Engineer: The target is a DUF1285 domain-containing protein from Shewanella, possibly just one domain of it: MSKTSDNREPGRVDTALQQLRQDNGLCTEKVLFNIDNQGQWFYLNEPLPTKFARLFSSILQRIDAEYFLITPVEKLKVSVESVALIIVDYRALENGSFELVTDLDTRFNIESVSGFITEEDGVFIDLPNGLGAKLGRACYYRFVEEYLLE

The starting design is a 72-residue minibinder: DEEELEELKDEAEQAVDEIVDENDDDDDFEEVKEDIKEWVEKQRGKKDGRFGRLFSILYYFIEIFERVRRRQ

Here is the predicted structure of the unmutated complex.
């Protein structure tokens, strides 16, 4: 009895998916967008201009630990090495809340100091749409001195 | 599904509104739009079969910018 490993002819659905992978070259081998561990965006290994990164971040969502750019006609996976956003400044407000500024010059508010989550490798913040953020280096040392060493 | 897409569209429009409000200057608004068009044309010169998906996202933002401008 012959053993035939080529009995892997896919069904019609599998054939369609295989053709999409071959035609696009994108779905199974390479993600189009990447955010590196310093918050820099890339499209196909080329740095994305900051103006576009700021716009694209407005449609970025984290769903089940994966990041996507979502429009009415597209849902594109984004590879994120660490977090989607780097916080480069924060300001404590009189009501106890904080205004955060990202390296893309976008702003977020959190309700209290408890929104800063201290881990061994940094201080993290959970922002809307499931987006993860991390304090950048200068912010991290400032935060440690102001809030954690006391 | 279709309701979720409308909610995402509203969030993108709000984000563009915030960018436009921060750049309370019609020249800055047109400059961003022209930068998008120039970048699209630069990418169009590359032989990349995946360009259509990038263009779809950039075109989406161009439409949002036009909609926001008409409201002002």
């Amino acid at each position: 009895m012959s053993k035939t490993s080529d009995n892997r002819e896919p069904g019609r659905v599998d054939t369609a998916l295989q053709q999409l992978r071959q035609d696009n070259g994108l779905c199974t081998e390479k993600v189009l967008f990447n955010i590196d561990n310093q918050g820099q965006w890339f499209y196909l290994n080329e740095p994305l201009p900051t103006k576009f990164a700021r716009l694209f971040s407005s449609i970025l969502q984290r769903i089940d630990a994966e990041y996507f750019l979502i429009t009415p006609v597209e849902k594109l996976k984004v590879s994120v090495e660490s977090v989607a956003l780097i916080i480069v400044d924060y300001r404590a407000l009189e009501n106890g809340s904080f205004e955060l500024v990202t390296d893309l010059d976008t702003r977020f508010n959190i309700e209290s100091v408890s929104g800063f989550i201290t881990e061994e490798d940094g201080v993290f913040i959970d922002l809307p749409n499931g987006l993860g953020a991390k304090l950048g280096r200068a912010c991290y040392y400032r935060f440690v001195e102001e809030y954690l060493l006391e | 599904d279709e309701e979720e897409l409308e909610e995402l569209k509203d969030e993108a429009e709000q984000a563009v509104d915030e960018i436009v409000d921060e750049n309370d200057d019609d020249d800055d608004f047109e400059e961003v739009k022209e930068d998008i068009k120039e970048w699209v044309e630069k990418q169009r010169g590359k032989k990349d079969g995946r360009f259509g998906r990038l263009f779809s996202i950039l075109y989406y933002f161009i439409e949002i910018f036009e909609r926001v401008r008409r409201r002002q």

What is the site like?

Analyst: It is a hydrophobic patch, including target F33, Y43, F52, L55, F56 and P72, bordered by the charged E46, K51, R54 and E74. Binder helix 3 covers much of it, helped by helices 1 and 2. Every structure and binding effect here is computed, and none is measured. Each step modifies the template, the best design so far.

Engineer: The first replacement is L5Y, in helix 1, where the leucine rests on target P72. What happens?

Analyst: Predicted binding is essentially unchanged, so the template stays. The variant has no reliable pose, leaving the tyrosine's contacts unknown.

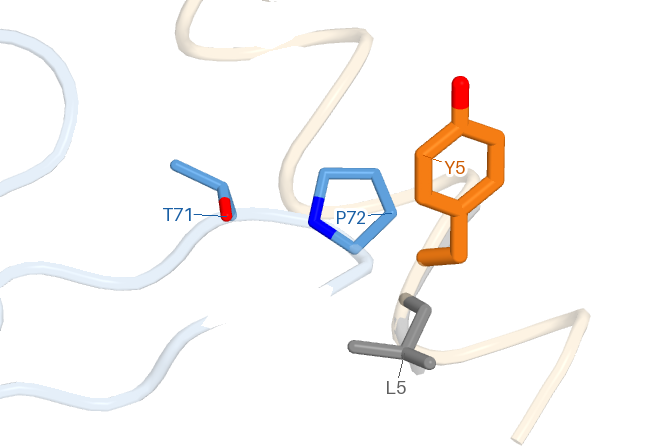
L5Y near target T71 and P72, with the old side chain gray, the new one orange and target residues blue. The close-ups each come from a single predicted structure, whose polar contacts are dashed; the discussion ignores those that don't recur across predictions.

Engineer: What about I19Q in helix 1 with S56Y in helix 3? The isoleucine lies against target R54 and L55, the serine against target E74.

Analyst: That variant is expected to be a weaker binder and is dropped. Its placement is uncertain. Polar glutamine may cover target L55 poorly, or tyrosine may crowd its neighbors.

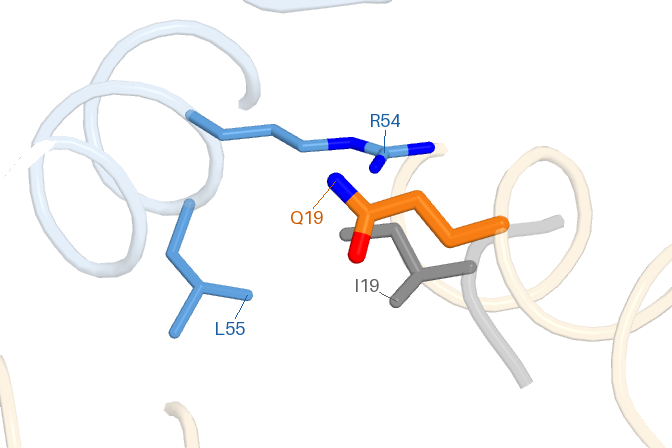
I19Q beside target R54 and L55.

Engineer: Y60F removes a hydroxyl from a helix 3 ring that sits on target T71 and P72. Does it matter?

Analyst: Predicted binding is about the same, and the template keeps tyrosine. Phenylalanine touches the same residues, suggesting that the ring does the work.

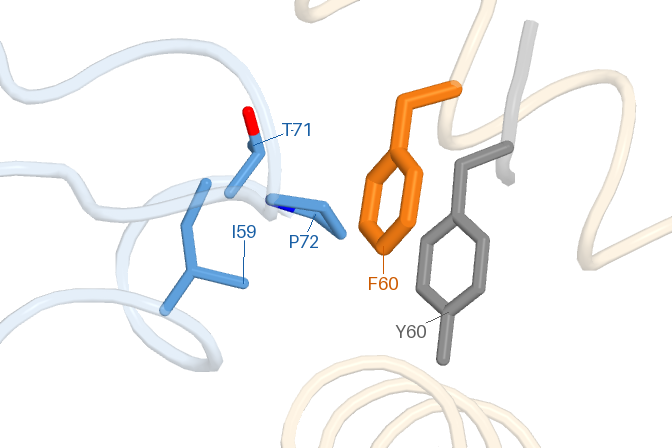
Y60F with target I59, T71 and P72.

Engineer: Now take E31A, Y60R and F61Q. Binder E31, in helix 2, grazes target K51. In helix 3, Y60 covers target T71 and P72, and F61 meets target L55, F56 and I59.

Analyst: Predicted binding is reduced, so none is kept. No trustworthy pose emerges. Trading aromatic rings for polar side chains probably spoils hydrophobic packing, though the individual effects cannot be separated.

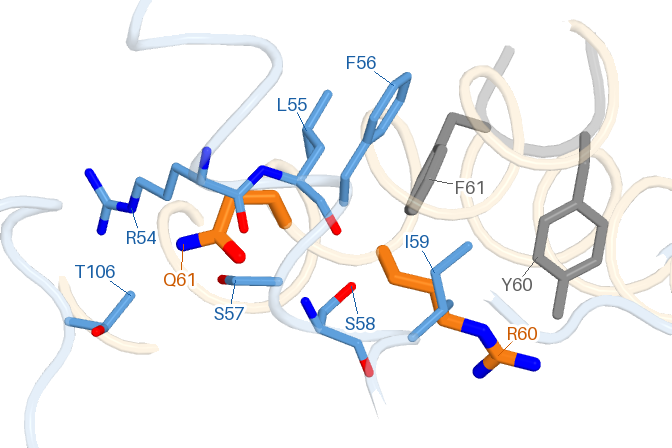
F61Q and Y60R near target L55, F56 and I59.

Engineer: How do K46E, R53I and L54I fare? Binder K46, in helix 2, forms a salt bridge with target E46. In helix 3, R53 pairs with target E74 and touches L76, while L54 contacts target F33, Y43 and F56.

Analyst: The variant is predicted to bind more weakly and is set aside. Its pose is unresolved, but the charges offer a plausible cause: both salt bridges lose their positive partner, and an acid would face target E46.

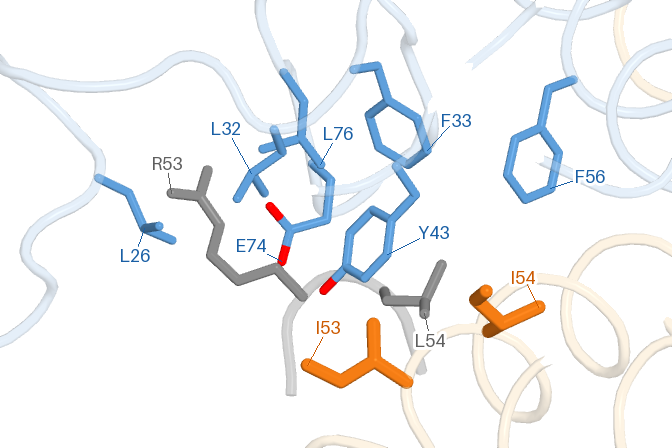
R53I and L54I among target F33, Y43, F56, E74 and L76.

Engineer: What does S56R do, at the helix 3 serine touching target E74?

Analyst: Predicted binding is improved, making this the template. The arginine forms a salt bridge with target E74, and binder I57 now touches that glutamate too. A long, positive side chain appears to suit this acidic edge.

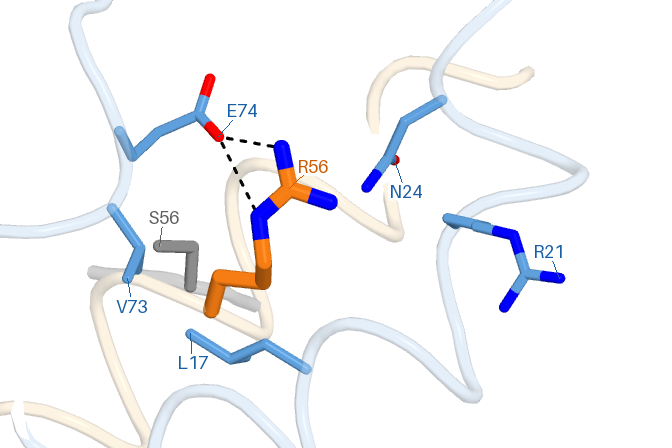
S56R near target V73 and E74.

Engineer: And K33Y, at a helix 2 lysine with no consistent target contact?

Analyst: It is expected to be a weaker binder, so lysine stays. There is no dependable pose, and the contacts offer no explanation.

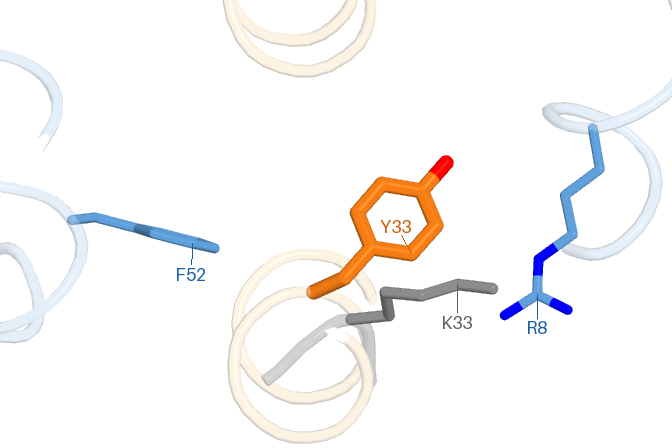
K33Y with target R8 and F52.

Engineer: The next step combines Q43H in helix 2 with L54I in helix 3. Both old residues touch target Y43, and the leucine also meets target F33.

Analyst: This design is predicted to bind more tightly and becomes the template. In a shifted pose, the histidine hydrogen-bonds to target E46, while the isoleucine adds target L48 and F56 to the leucine's contacts. The backbone of binder R50 also hydrogen-bonds to target Y43. Either replacement could be responsible, but isoleucine is evidently acceptable here, which points to the charge changes in the earlier triple.

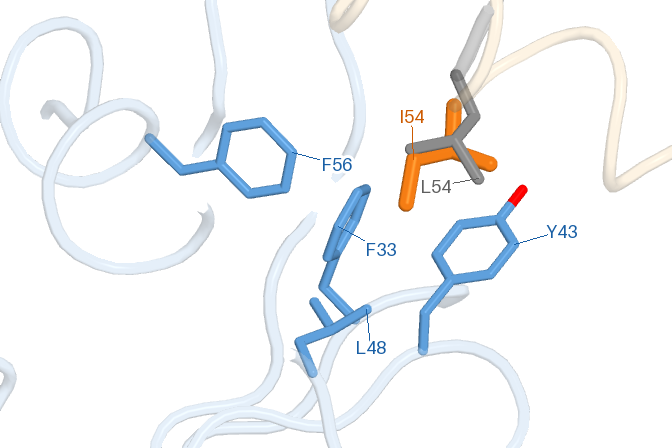
L54I among target F33, Y43, L48 and F56.

Engineer: What follows from E18L? That helix 1 glutamate has no lasting contact with the target.

Analyst: Predicted binding is sharply reduced, and the template stands. The leucine finds no steady partner either, the pose moves, and binder E11 loses a hydrogen bond to target N129. These changes do not clearly account for so large an effect.

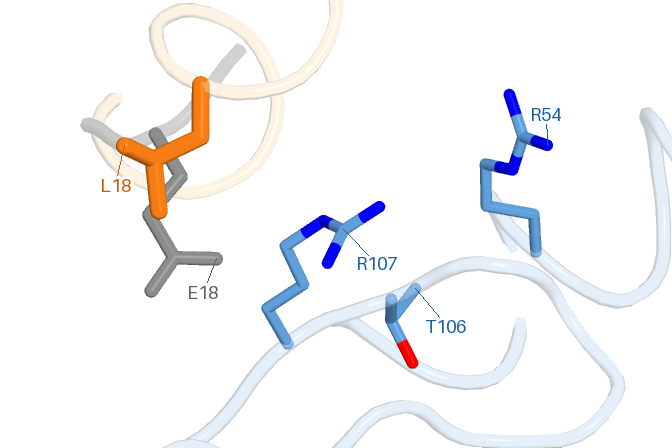
E18L near target R54, T106 and R107.

Engineer: R70G changes the end of helix 3, where the arginine also lacks a steady partner on the target. What is predicted?

Analyst: It is expected to be a much weaker binder and is discarded. No pose is reliable. Glycine may destabilize the helix, but the contacts cannot show that.

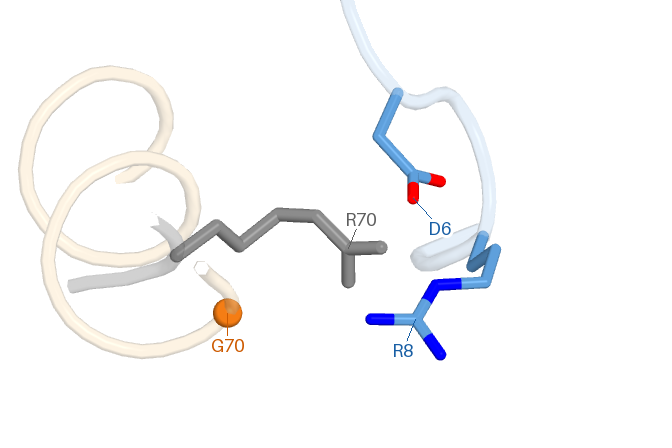
R70G with target D6 and R8.

Engineer: How about K9V, in helix 1? The lysine makes no regular target contact.

Analyst: Predicted binding is improved, and valine enters the template. It only brushes target P72, and the hydrogen bond between binder E11 and target N129 disappears. A compact nonpolar group may suit the proline's surroundings, though the contact is thin evidence.

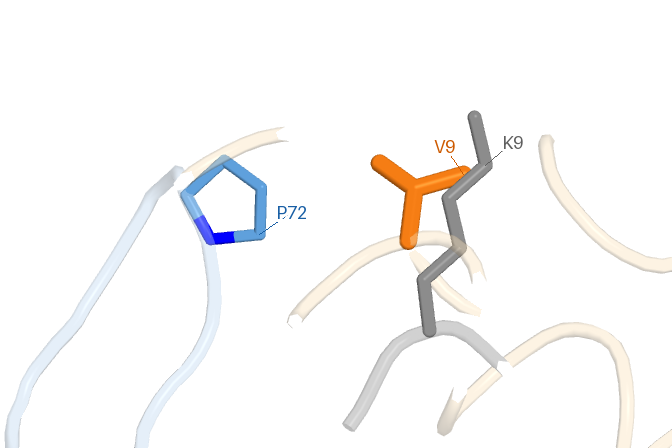
K9V beside target P72.

Engineer: Suppose V9E replaces that valine at the edge of target P72, while E31I replaces the helix 2 glutamate now paired with target K51?

Analyst: The variant is predicted to bind far more weakly, so neither is kept. The new glutamate forms a salt bridge with target R8, but the isoleucine hardly reaches target K51. The pose shifts, and binder H43 and R50 lose packing against target E46 and L44, respectively. The new charge pair apparently cannot offset the disruption.

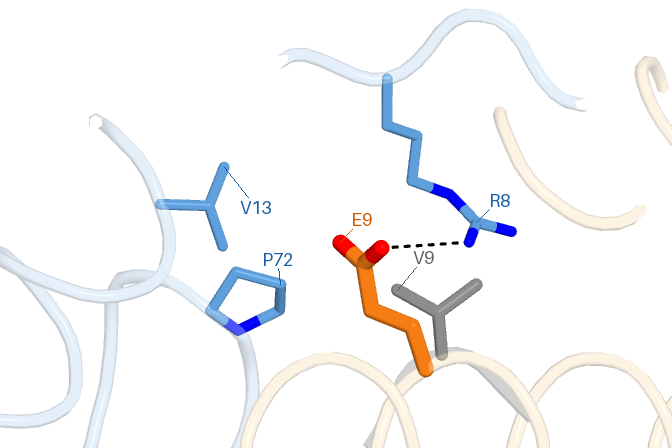
V9E with target R8, V13 and P72.

Engineer: And V9A alone, trimming the same valine beside target P72?

Analyst: Predicted binding is roughly unchanged, and valine remains. With the pose adjusted, alanine lies against target T71 and P72. Either small nonpolar residue seems to serve.

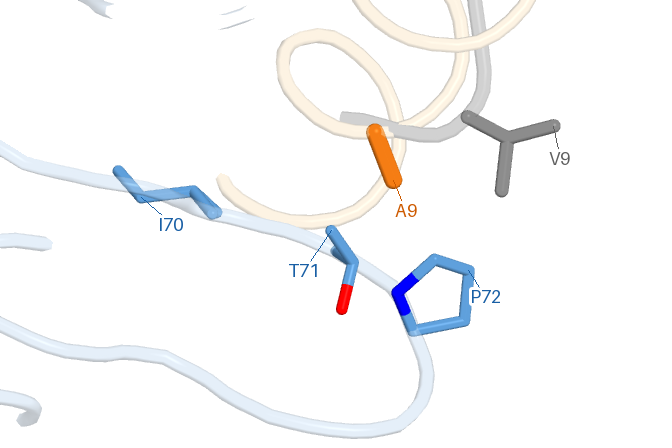
V9A beside target I70, T71 and P72.

Engineer: Consider V20I, F51Y and Y60F together. Binder V20, in helix 1, has no stable target contact. In helix 3, F51 rests on target Y43 and L44, and Y60 on target T71, P72 and V73.

Analyst: This is expected to be a stronger binder, and all three join the template. Both rings keep their partners, the new tyrosine hydrogen-bonds to target E46, and the isoleucine stays out of steady contact. The pose shifts, and binder A15 meets target S58. The hydrogen bond is a plausible contributor, since Y60F alone was neutral earlier, but it is not tested separately.

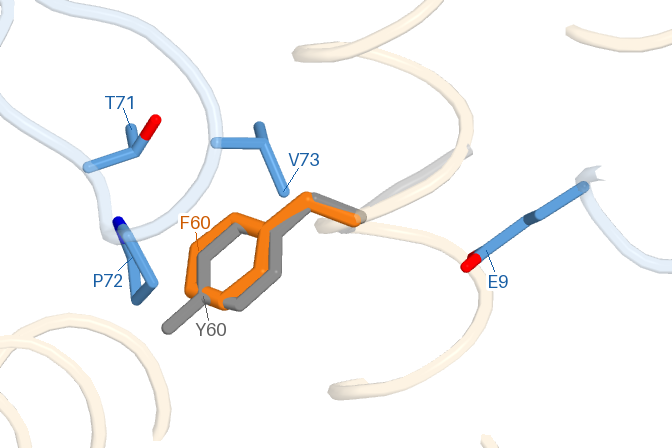
Y60F against target T71, P72 and V73.

Engineer: What of E11K and A15N in helix 1, plus I36A in helix 2? The old residues respectively hydrogen-bond to target Q61, touch target S58 and lean on target F52.

Analyst: Predicted binding is greatly reduced, and the template is retained. The binder shifts, with the lysine merely skimming target N129 and the asparagine still on target S58. The alanine scarcely reaches target F52. Lost hydrophobic cover and the missing hydrogen bond may both contribute.

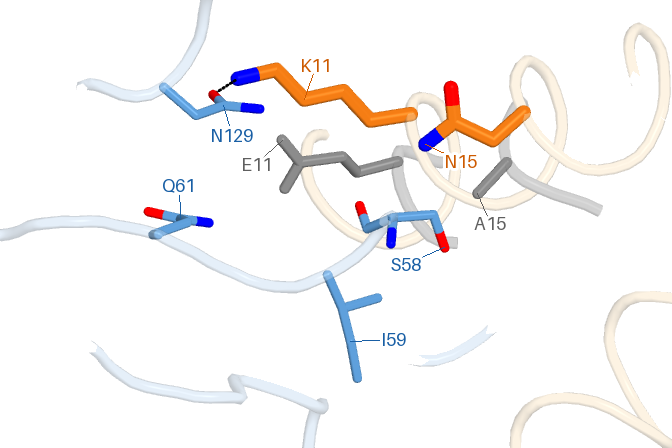
A15N and E11K near target S58, Q61 and N129.

Engineer: Now L5Y, at the helix 1 leucine on target P72, comes with D26Y, at a loop aspartate without steady target contact. How does that go?

Analyst: The design is predicted to bind more tightly and takes over as the template. Binder Y5 stays on target P72. Binder Y26 lies against target K51, R54 and L55, hydrogen-bonding to the K51 backbone and to R54. Binder E22 also gains a hydrogen bond to the backbone of target R107, although the links to target Q61 and from binder E31 to target K51 are lost. Tyrosine can cover the nonpolar stems of lysine and arginine while its hydroxyl bonds nearby. With L5Y neutral on the starting design, D26Y is the likelier contributor.

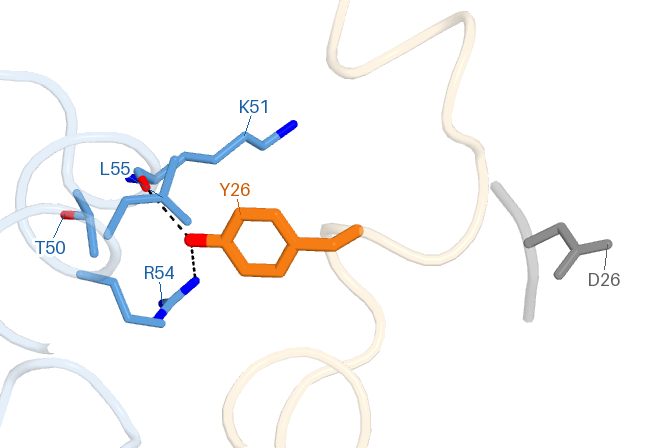
D26Y beside target K51, R54 and L55.

Engineer: What about N23F with G52M? The loop asparagine touches and hydrogen-bonds to target R54, while the helix 3 glycine has no persistent target contact.

Analyst: That variant is expected to be a far weaker binder and is not kept. The phenylalanine lies on target L55 and S58, and the methionine finds no steady partner. Binder D25 loses its salt bridge to target R54, and binder Y26 loses hold of target K51. The ring may disrupt the loop's polar network, though methionine could also strain the fold.

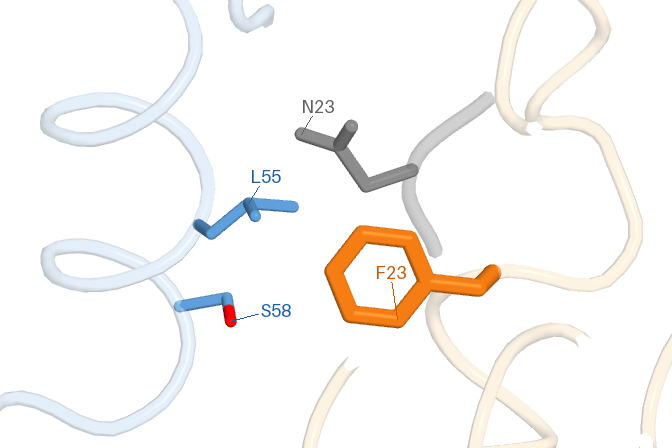
N23F near target L55 and S58.

Engineer: Which design is best overall?

Analyst: The template carrying L5Y, K9V, V20I, D26Y, Q43H, F51Y, L54I, S56R and Y60F. It is predicted to bind far more tightly than the starting design, with a confidently modelled interface: DEEEYEELVDEAEQAVDEIIDENDDYDDFEEVKEDIKEWVEKHRGKKDGRYGRIFRILYFFIEIFERVRRRQ

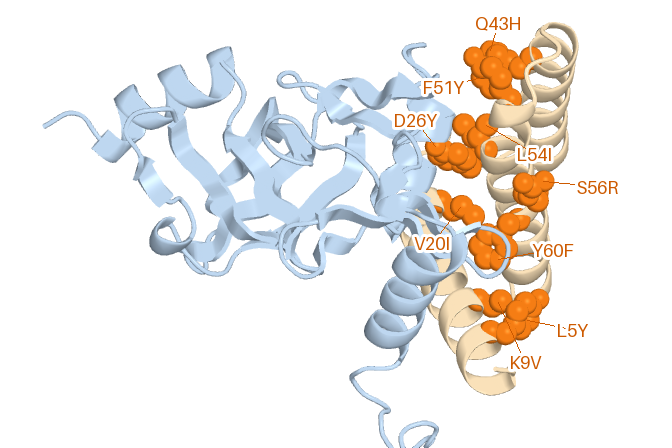
The final complex, with the target pale blue, the binder pale orange and side chains that differ from the start as orange spheres.

Engineer: What does this target want from a binder?

Analyst: The predictions favor a hydrophobic center, with binder I36, W39, I54, I57, L58 and F61 covering the patch around target F52 and F56, and binder I19 on target L55. Near target P72, they favor an aromatic ring at binder position 60 and a small nonpolar residue at 9.

Around the rim, they favor complementary charges and hydrogen bonds. Binder R53 and R56 pair with target E74, binder H43, K46 and Y51 engage target E46, and binder N23, D25 and Y26 hold target K51 and R54. Several of these preferences rest on combined replacements.

The predictions argue against making the central residues smaller or polar, removing positive charges opposite the target's glutamates, or crowding the loop at binder position 23. They also favor keeping binder E18, K33 and R70, whose replacement reduces predicted binding even though they lack steady target contacts.